Biochemist: The site on this bacterial DUF1064 domain-containing protein mixes exposed aromatic and aliphatic side chains with acidic and basic ones. How can a 65-residue helical minibinder cover the greasy parts while satisfying the charges?

The target sequence is: MNGKIYDSKFEAQVAADLEVEKKLGQIKDYDTQYRIEGWVYDENGNKAFPYRHKVDFRIHNLDGSFTLREAKGVETDDYNWRRKILENVWLPAHPDYTYEVVFQKRNKRSFKTSRQ

The starting binder is: SSVLEFLEAIIKWLKRMAEKNNGKYSKAYEKLAKLLKEKGDKISSEDGEEILDEVIKIIKEAKKQ

The two are predicted to dock like this:
């Protein structure tokens, strides 16, 4: 399985798909368990509060951009507020990054930005 | 819970900003302080998301300046 350790069977399956994409030349590479940390800063430039978000994958796209991908089996409270920080604070500061969530089908809820 | 720990970090910041007579932070501080006092470790994710939405709105408005 590429020699990496994954938190869930679903996460491992998503990683297997990424390995195929890499071998087919559709992506350059990917990182696992990519850590995003930092501080939200207030209007005075002072530290307001910290944030931390471990993203399942960071995909290195052929054009040099990055895609952050989460492999979620179920939606959880921790995920929802971490996503708000990522989307509203971190992503606007990193325009070469996009964000995508892949849901396992058993709860039948998913975001629209999934690959075929 | 990790939601409670996160909100406790936010209230420390809101208190500091409200103490400088900054009215836009005082309402958010009072709302979060009341929420923590009334619910403590029973805070739901919906409660936390509501507060976070207000905080994000404040931060985004500050960046427009």
């Amino acid at each position: 399985m590429n020699g990496k350790i994954y938190d869930s069977k679903f996460e491992a399956q998503v990683a297997a798909d990424l390995e195929v994409e890499k071998k087919l030349g559709q992506i350059k590479d990917y990182d696992t368990q990519y850590r995003i940390e930092g501080w939200v800063y207030d209007e005075n430039g002072n530290k307001a509060f910290p944030y931390r978000h471990k993203v399942d994958f960071r995909i290195h796209n052929l054009d040099g951009s990055f895609t952050l991908r989460e492999a979620k089996g179920v939606e959880t409270d921790d995920y929802n507020w971490r996503r708000k920080i990522l989307e509203n604070v971190w992503l606007p500061a990193h325009p070469d990054y996009t964000y995508e969530v892949v849901f396992q089908k058993r709860n039948k809820r998913s975001f629209k930005t999934s690959r075929q | 819970s990790s939601v409670l720990e996160f909100l406790e970090a936010i209230i420390k910041w809101l208190k500091r900003m409200a103490e400088k007579n900054n009215g836009k932070y005082s309402k958010a501080y009072e709302k979060l302080a009341k929420l923590l006092k009334e619910k403590g470790d029973k805070i739901s994710s919906e409660d936390g998301e509501e507060i976070l939405d207000e905080v994000i709105k404040i931060i985004k408005e500050a960046k427009k300046q």

Structural biologist: The structures and changes in binding we discuss are all computed, not measured. Mutations are in the binder, and the residues they contact belong to the target. Each variant is compared with the parent, the best design so far.

Biochemist: Ile56, in the binder's third helix, rests against the target's Lys84 and Asn88. Is predicted binding diminished in p.Ile56Val?

Structural biologist: Yes, diminished. Valine keeps Asn88 but loses Lys84, probably because it is one carbon shorter.

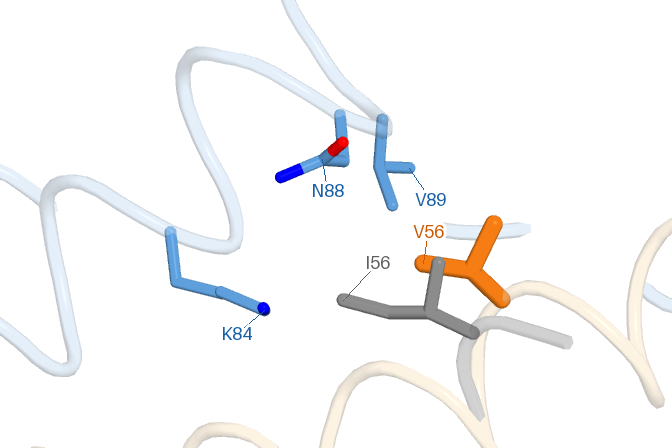
Position 56 in p.Ile56Val with Lys84, Asn88 and Val89, the old side chain gray, the new orange and target residues blue. The close-ups each come from a single predicted structure, whose polar contacts are dashed; a bond that most other predictions lack is treated as absent in the text.

Biochemist: Ile10, in the first helix, packs against the target's Phe49. Is p.Ile10Val likely to hurt the interaction?

Structural biologist: Yes, it likely hurts badly. No reliable bound arrangement emerges, suggesting that covering this ring takes isoleucine's full reach.

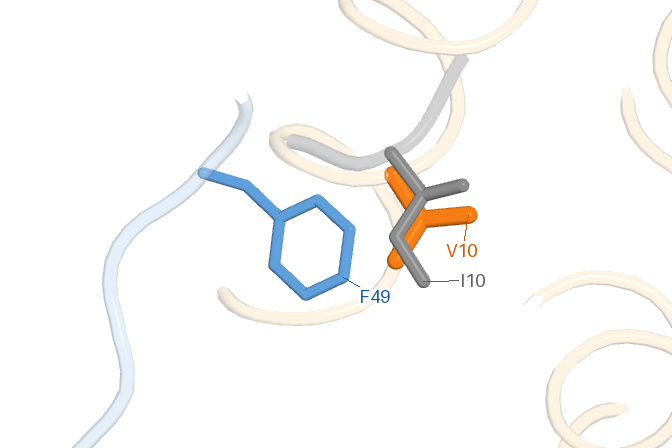
The p.Ile10Val mutation beside target Phe49.

Biochemist: In that helix, Val3 contacts Trp81 and Lys20 grazes Asn44. With p.Val3Arg/p.Lys20Met, would binding get stronger?

Structural biologist: Yes, it is predicted to, and this becomes the parent. Arg3 forms a salt bridge with Asp77 and lies against Asp78 and Trp81, while Met20 has no lasting contact. Arginine plausibly suits an aromatic ring edged by acids, though neither mutation appears alone.

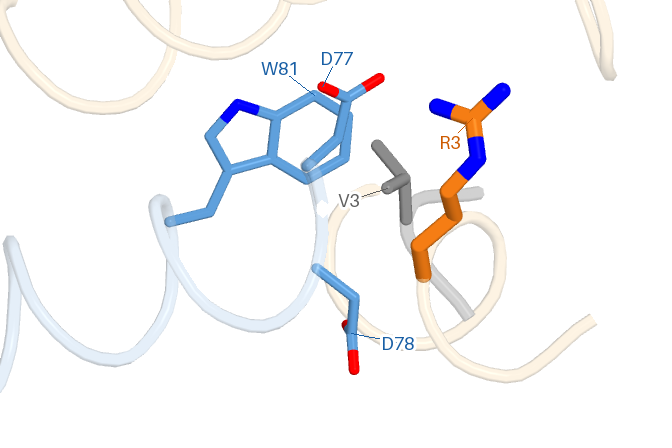
The p.Val3Arg mutation with target Asp77, Asp78 and Trp81.

Biochemist: Besides those Arg3 contacts, the binder's Phe6 meets Phe49, Tyr51, Trp81 and Arg82, and its loop residue Ser44 skims Asp77 and Trp81. Should p.Arg3Ala/p.Phe6Tyr/p.Ser44Asp count as a gain-of-binding variant?

Structural biologist: No, the predicted loss is large, and the docking becomes uncertain. Removing the salt bridge, burying a hydroxyl or placing an acid near Asp77 could each contribute.

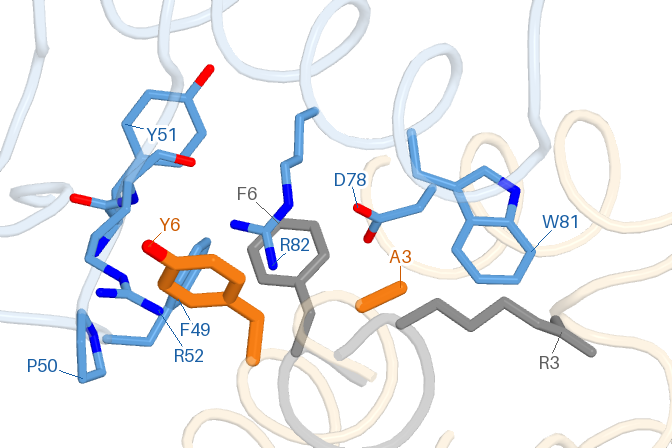
The p.Phe6Tyr and p.Arg3Ala mutations overlaid on the parent's pose, with target Phe49, Tyr51, Asp78, Trp81 and Arg82.

Biochemist: The binder's Glu49, in the third helix, only brushes Asn80, Trp81 and Lys84. Does p.Glu49Arg diminish predicted binding?

Structural biologist: Yes, greatly. Arginine makes just glancing contact with Trp81 and Lys84, and its positive charge may repel the lysine.

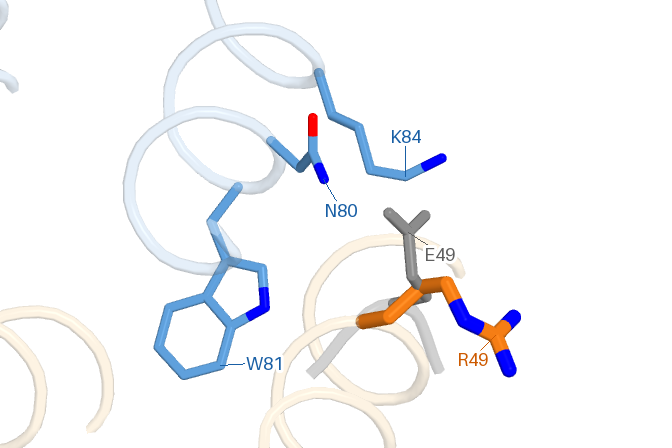
The p.Glu49Arg mutation with target Asn80, Trp81 and Lys84.

Biochemist: One turn beyond Glu49, Asp53 forms a salt bridge with Lys84. Would p.Glu49His/p.Asp53His hurt?

Structural biologist: Yes, severely in the prediction. His49 settles against Asn80 and Trp81, but His53 hardly reaches Lys84. Removing both acids probably leaves that charge unpaired.

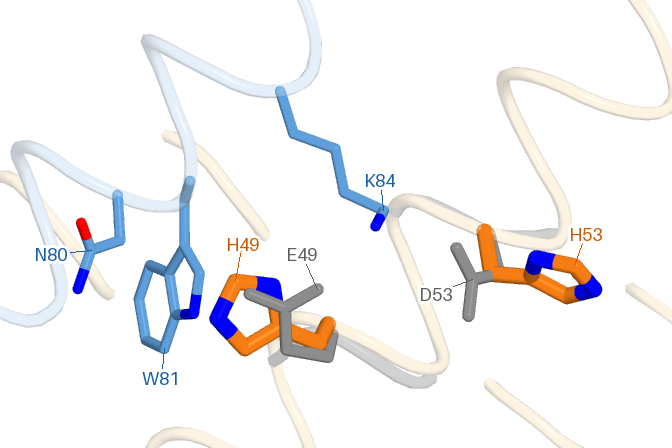
The p.Glu49His/p.Asp53His pair with target Asn80, Trp81 and Lys84.

Biochemist: Gly48, in the same helix, just touches Trp81. Would p.Gly48Ser strengthen binding?

Structural biologist: No, it is expected to weaken sharply, with no convincing complex. There may be no room for a side chain beside the indole ring.

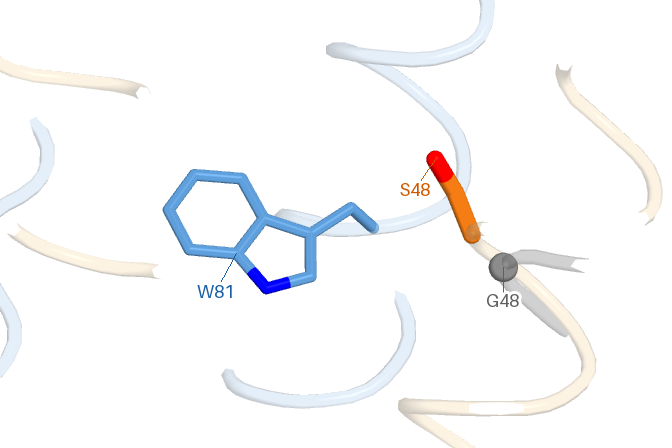
The p.Gly48Ser mutation beside target Trp81.

Biochemist: Glu30, in the second helix, has no regular partner. In the third, Ser45 hydrogen-bonds to Asp77 and, through backbone, to Trp81, while Ile59 contacts Asp42 and Val89 and shares a backbone hydrogen bond with Glu43. Is p.Glu30Asn/p.Ser45Asn/p.Ile59Phe a gain-of-binding variant?

Structural biologist: Yes, it gains predicted binding and is the new parent. Asn30 stays out of contact, Asn45 retains the Trp81 bond, and Phe59 spans Val40, Phe49 and Val89. The binder's Trp13 also recovers a hydrogen bond to Asp42, and Lys24 a salt bridge to Glu43. The ring may fill this hydrophobic patch better, but the three mutations share the credit.

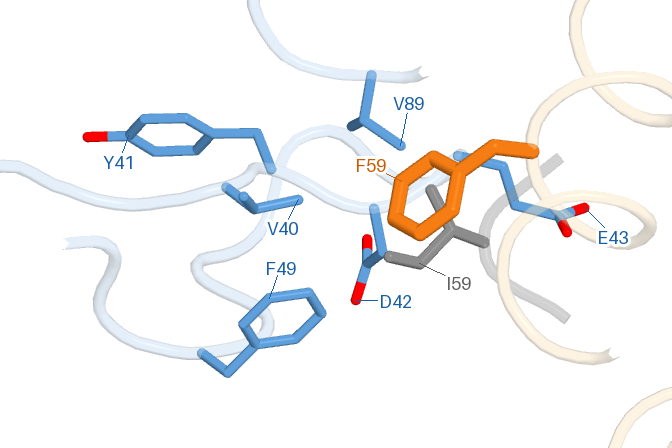
The p.Ile59Phe mutation with target Val40, Asp42, Glu43, Phe49 and Val89.

Biochemist: Leu7, in the first helix, leans on Trp81. Is modelled binding diminished in p.Leu7His?

Structural biologist: Yes, drastically, and the binder finds no dependable position. A polar imidazole is presumably a poor substitute for leucine's greasy surface.

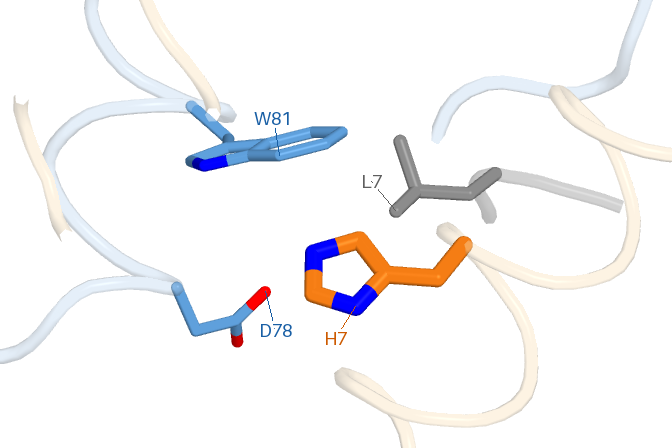
The p.Leu7His mutation with target Asp78 and Trp81.

Biochemist: Lys63, near the third helix's end, grazes Pro92. Is p.Lys63Arg likely to do harm?

Structural biologist: No, it should actually help, so it is carried forward. Arginine packs against Pro92 and hydrogen-bonds to the Asn88 backbone. The charge is unchanged, so the guanidinium's breadth and extra donors probably explain the gain.

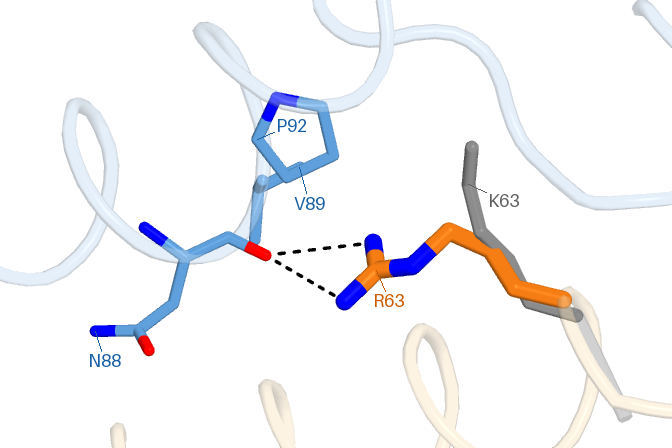
The p.Lys63Arg mutation with target Asn88, Val89 and Pro92.

Biochemist: Met17, in the first helix, contacts Asp42, and Phe59 covers Val40, Phe49 and Val89. Would p.Met17Trp/p.Phe59Leu bind more strongly?

Structural biologist: No, predicted binding is far weaker. Trp17 spreads over Asp42, Glu43 and Asn44, Leu59 loses Val89, and the binder's Lys24 and Tyr25 lose their bonds to Glu43. Both loop crowding and thinner packing are plausible causes.

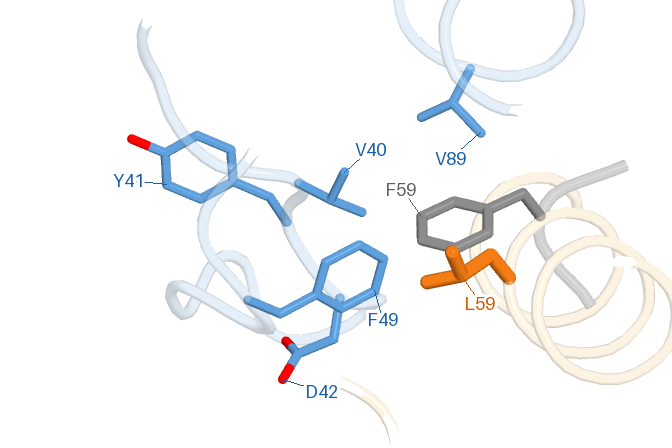
The p.Phe59Leu mutation with target Val40, Phe49 and Val89.

Biochemist: Phe6 now meets Phe49, Tyr51, Arg82 and Ile85, while nearby Ala9 skims Ala48, Phe49 and Pro50. Does p.Phe6Trp/p.Ala9Ser gain binding?

Structural biologist: No, it is predicted to be neutral, and the parent stays. Trp6 adds Trp81 and Pro50, hydrogen-bonding to the proline's backbone, but gives up Arg82. Ser9 remains peripheral. Gains and losses may cancel.

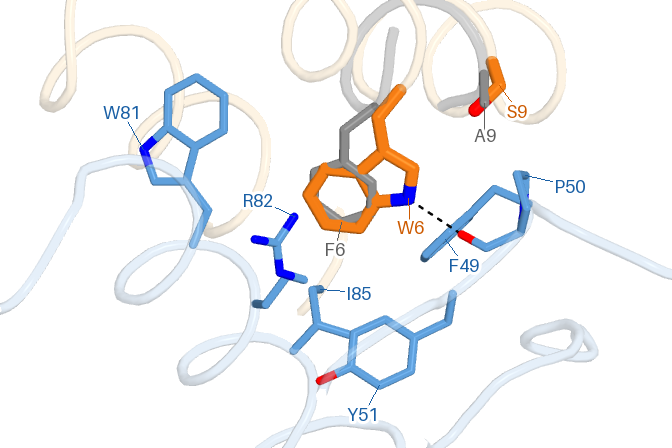
The p.Phe6Trp/p.Ala9Ser pair with target Phe49, Pro50, Tyr51, Trp81, Arg82 and Ile85.

Biochemist: The binder's Ser44 now brushes only Trp81. Is predicted binding diminished in p.Ser44Val?

Structural biologist: Yes, heavily, and the placement is unreliable. So faint a contact cannot explain this. Serine might cap the start of the third helix, which valine cannot do.

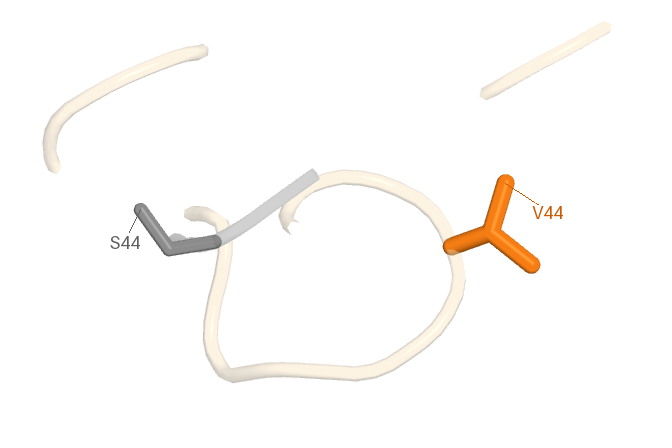
The p.Ser44Val mutation overlaid on the parent's pose, with no target residue close enough to draw.

Biochemist: Ala9 skims Ala48 through Pro50, Met20 grazes Asn44, and the binder's loop residue Asn22 has no steady partner. Would p.Ala9Ser/p.Met20Lys/p.Asn22Lys hurt?

Structural biologist: No, the modelled interaction stays about the same, and the parent is retained. Ser9 rests on Pro50 and neither lysine engages the target, so these positions seem to be marginal.

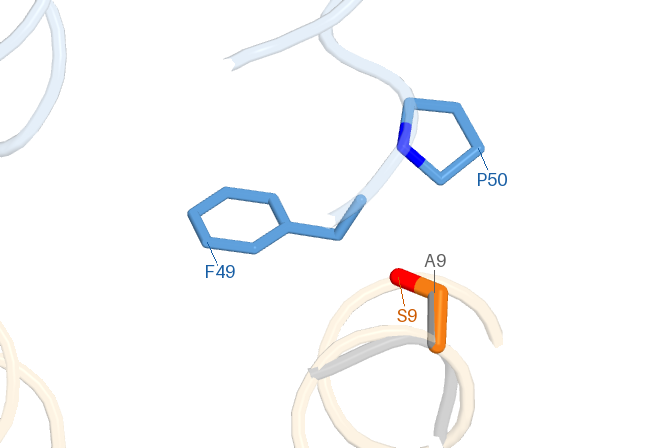
The p.Ala9Ser mutation with target Phe49 and Pro50.

Biochemist: Arg16, in the first helix, hydrogen-bonds to the Lys47 backbone, and Glu49 now lies against Lys84. Would p.Arg16Leu/p.Glu49Met strengthen binding?

Structural biologist: No, expected binding is about the same, so neither is kept. Leu16 loses contact, while Met49 packs against Asn80, Trp81 and Lys84. That packing may offset the lost bond, and an acid seems optional at binder position 49.

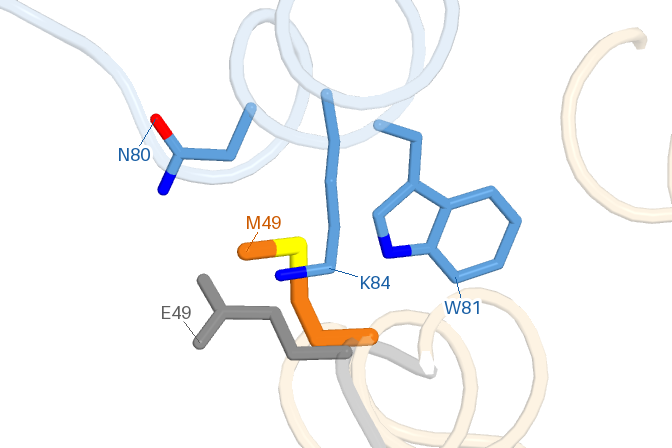
The p.Glu49Met mutation with target Asn80, Trp81 and Lys84.

Biochemist: Phe59 sits on its hydrophobic patch, and Ala62, a turn later, touches Glu43. Is p.Phe59Leu/p.Ala62Gly a gain-of-binding variant?

Structural biologist: No, it loses predicted binding. Leu59 contacts Asp42 and Val89 but leaves Val40 and Phe49, Gly62 hardly meets Glu43, and Arg63 loses its hydrogen bond. Two smaller residues probably loosen this end of the helix.

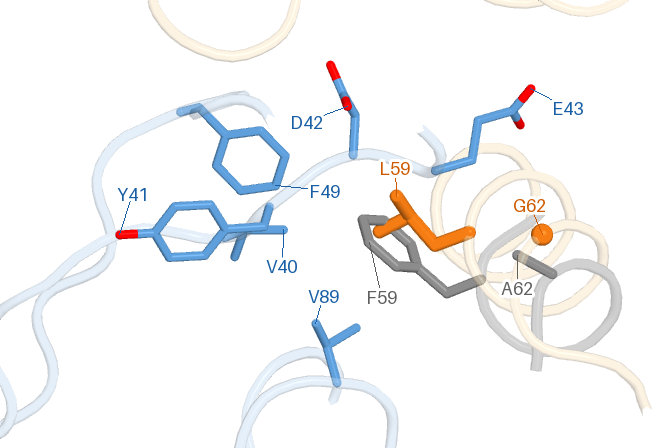
The p.Phe59Leu/p.Ala62Gly pair with target Val40, Asp42, Glu43, Phe49 and Val89.

Biochemist: Next to Phe59 and its patch, Arg63 holds Asn88 and Pro92. Does p.Phe59Leu/p.Arg63Glu diminish predicted binding?

Structural biologist: Yes, greatly, leaving no trustworthy pose. Glutamate cannot donate arginine's hydrogen bond, and leucine offers less surface. Every Leu59 variant has fared worse, though always with a second mutation.

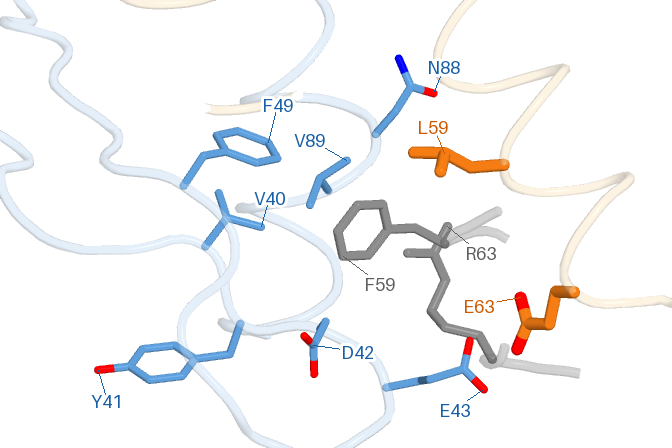
The p.Phe59Leu/p.Arg63Glu pair overlaid on the parent's pose, with target Val40, Phe49, Asn88 and Val89.

Biochemist: Tyr25, in the second helix, hydrogen-bonds to Glu43, and Gly48 just touches Trp81. Is p.Tyr25Val/p.Gly48Val likely to hurt?

Structural biologist: Yes, the predicted damage is large. Val25 loses Glu43. Val48 does pack against Trp81, but Arg3 loses its salt bridge and Phe6 loses Tyr51 and Arg82. The added bulk may push the binder out of place, although losing the tyrosine could also matter.

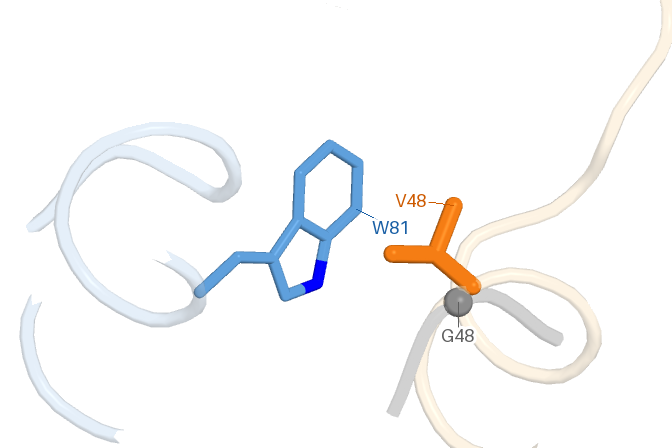
The p.Gly48Val mutation beside target Trp81.

Biochemist: Asn22 makes no lasting contact from its loop. Would p.Asn22Lys alone strengthen binding?

Structural biologist: No, predicted binding stays about the same, and so does the parent. Lysine also finds no partner, presumably remaining in solvent.

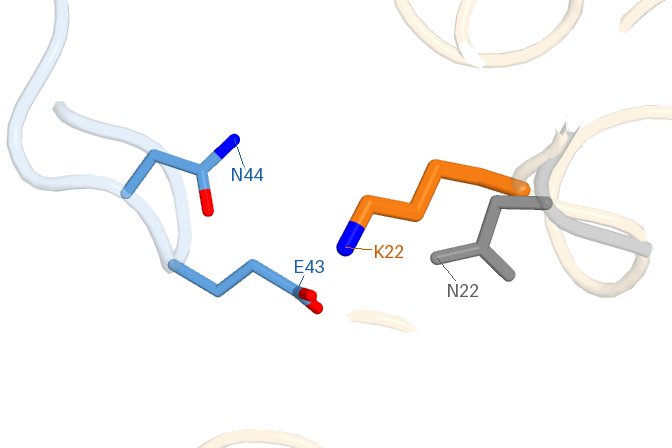
The p.Asn22Lys mutation with target Glu43 and Asn44.

Biochemist: Which design is best overall?

Structural biologist: The one carrying p.Val3Arg/p.Lys20Met/p.Glu30Asn/p.Ser45Asn/p.Ile59Phe/p.Lys63Arg. It is predicted to bind far better than the start, with a confidently modelled interface.

Its sequence is: SSRLEFLEAIIKWLKRMAEMNNGKYSKAYNKLAKLLKEKGDKISNEDGEEILDEVIKIFKEARKQ

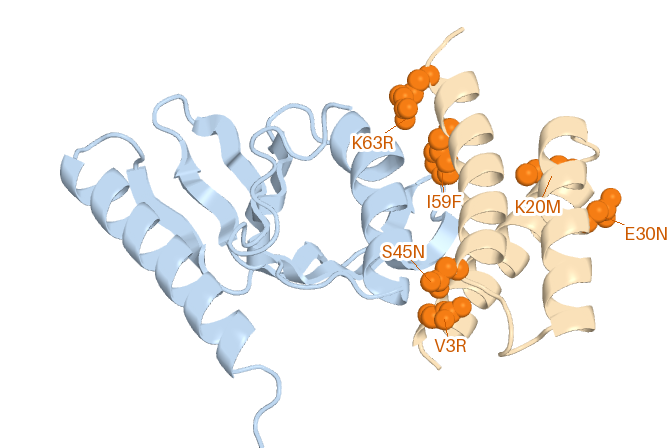
The whole final complex, target pale blue and binder pale orange, with side chains that differ from the start as orange spheres.

Biochemist: So what does this target want from a binder?

Structural biologist: The predictions favor close hydrophobic cover of the target's Phe49, Trp81 and neighbors, supplied by the binder's Leu7, Ile10, Trp13, Leu52 and Ile56, with phenylalanine at 59 and phenylalanine or tryptophan at 6. Around that core they favor matched polar partners: Arg3 and Asn45 for the target's Asp77, Asp53 for Lys84, Lys24 and Tyr25 for Glu43, and Arg63 for the Asn88 backbone, though of these only Arg63 is supported by a single mutation. Binder positions 9, 20 and 22 look tolerant. The predictions argue for keeping the binder's Gly48 and Ser44, and against shortening Ile10 or Ile56, making position 7 polar, or putting arginine at 49 beside the target's Lys84.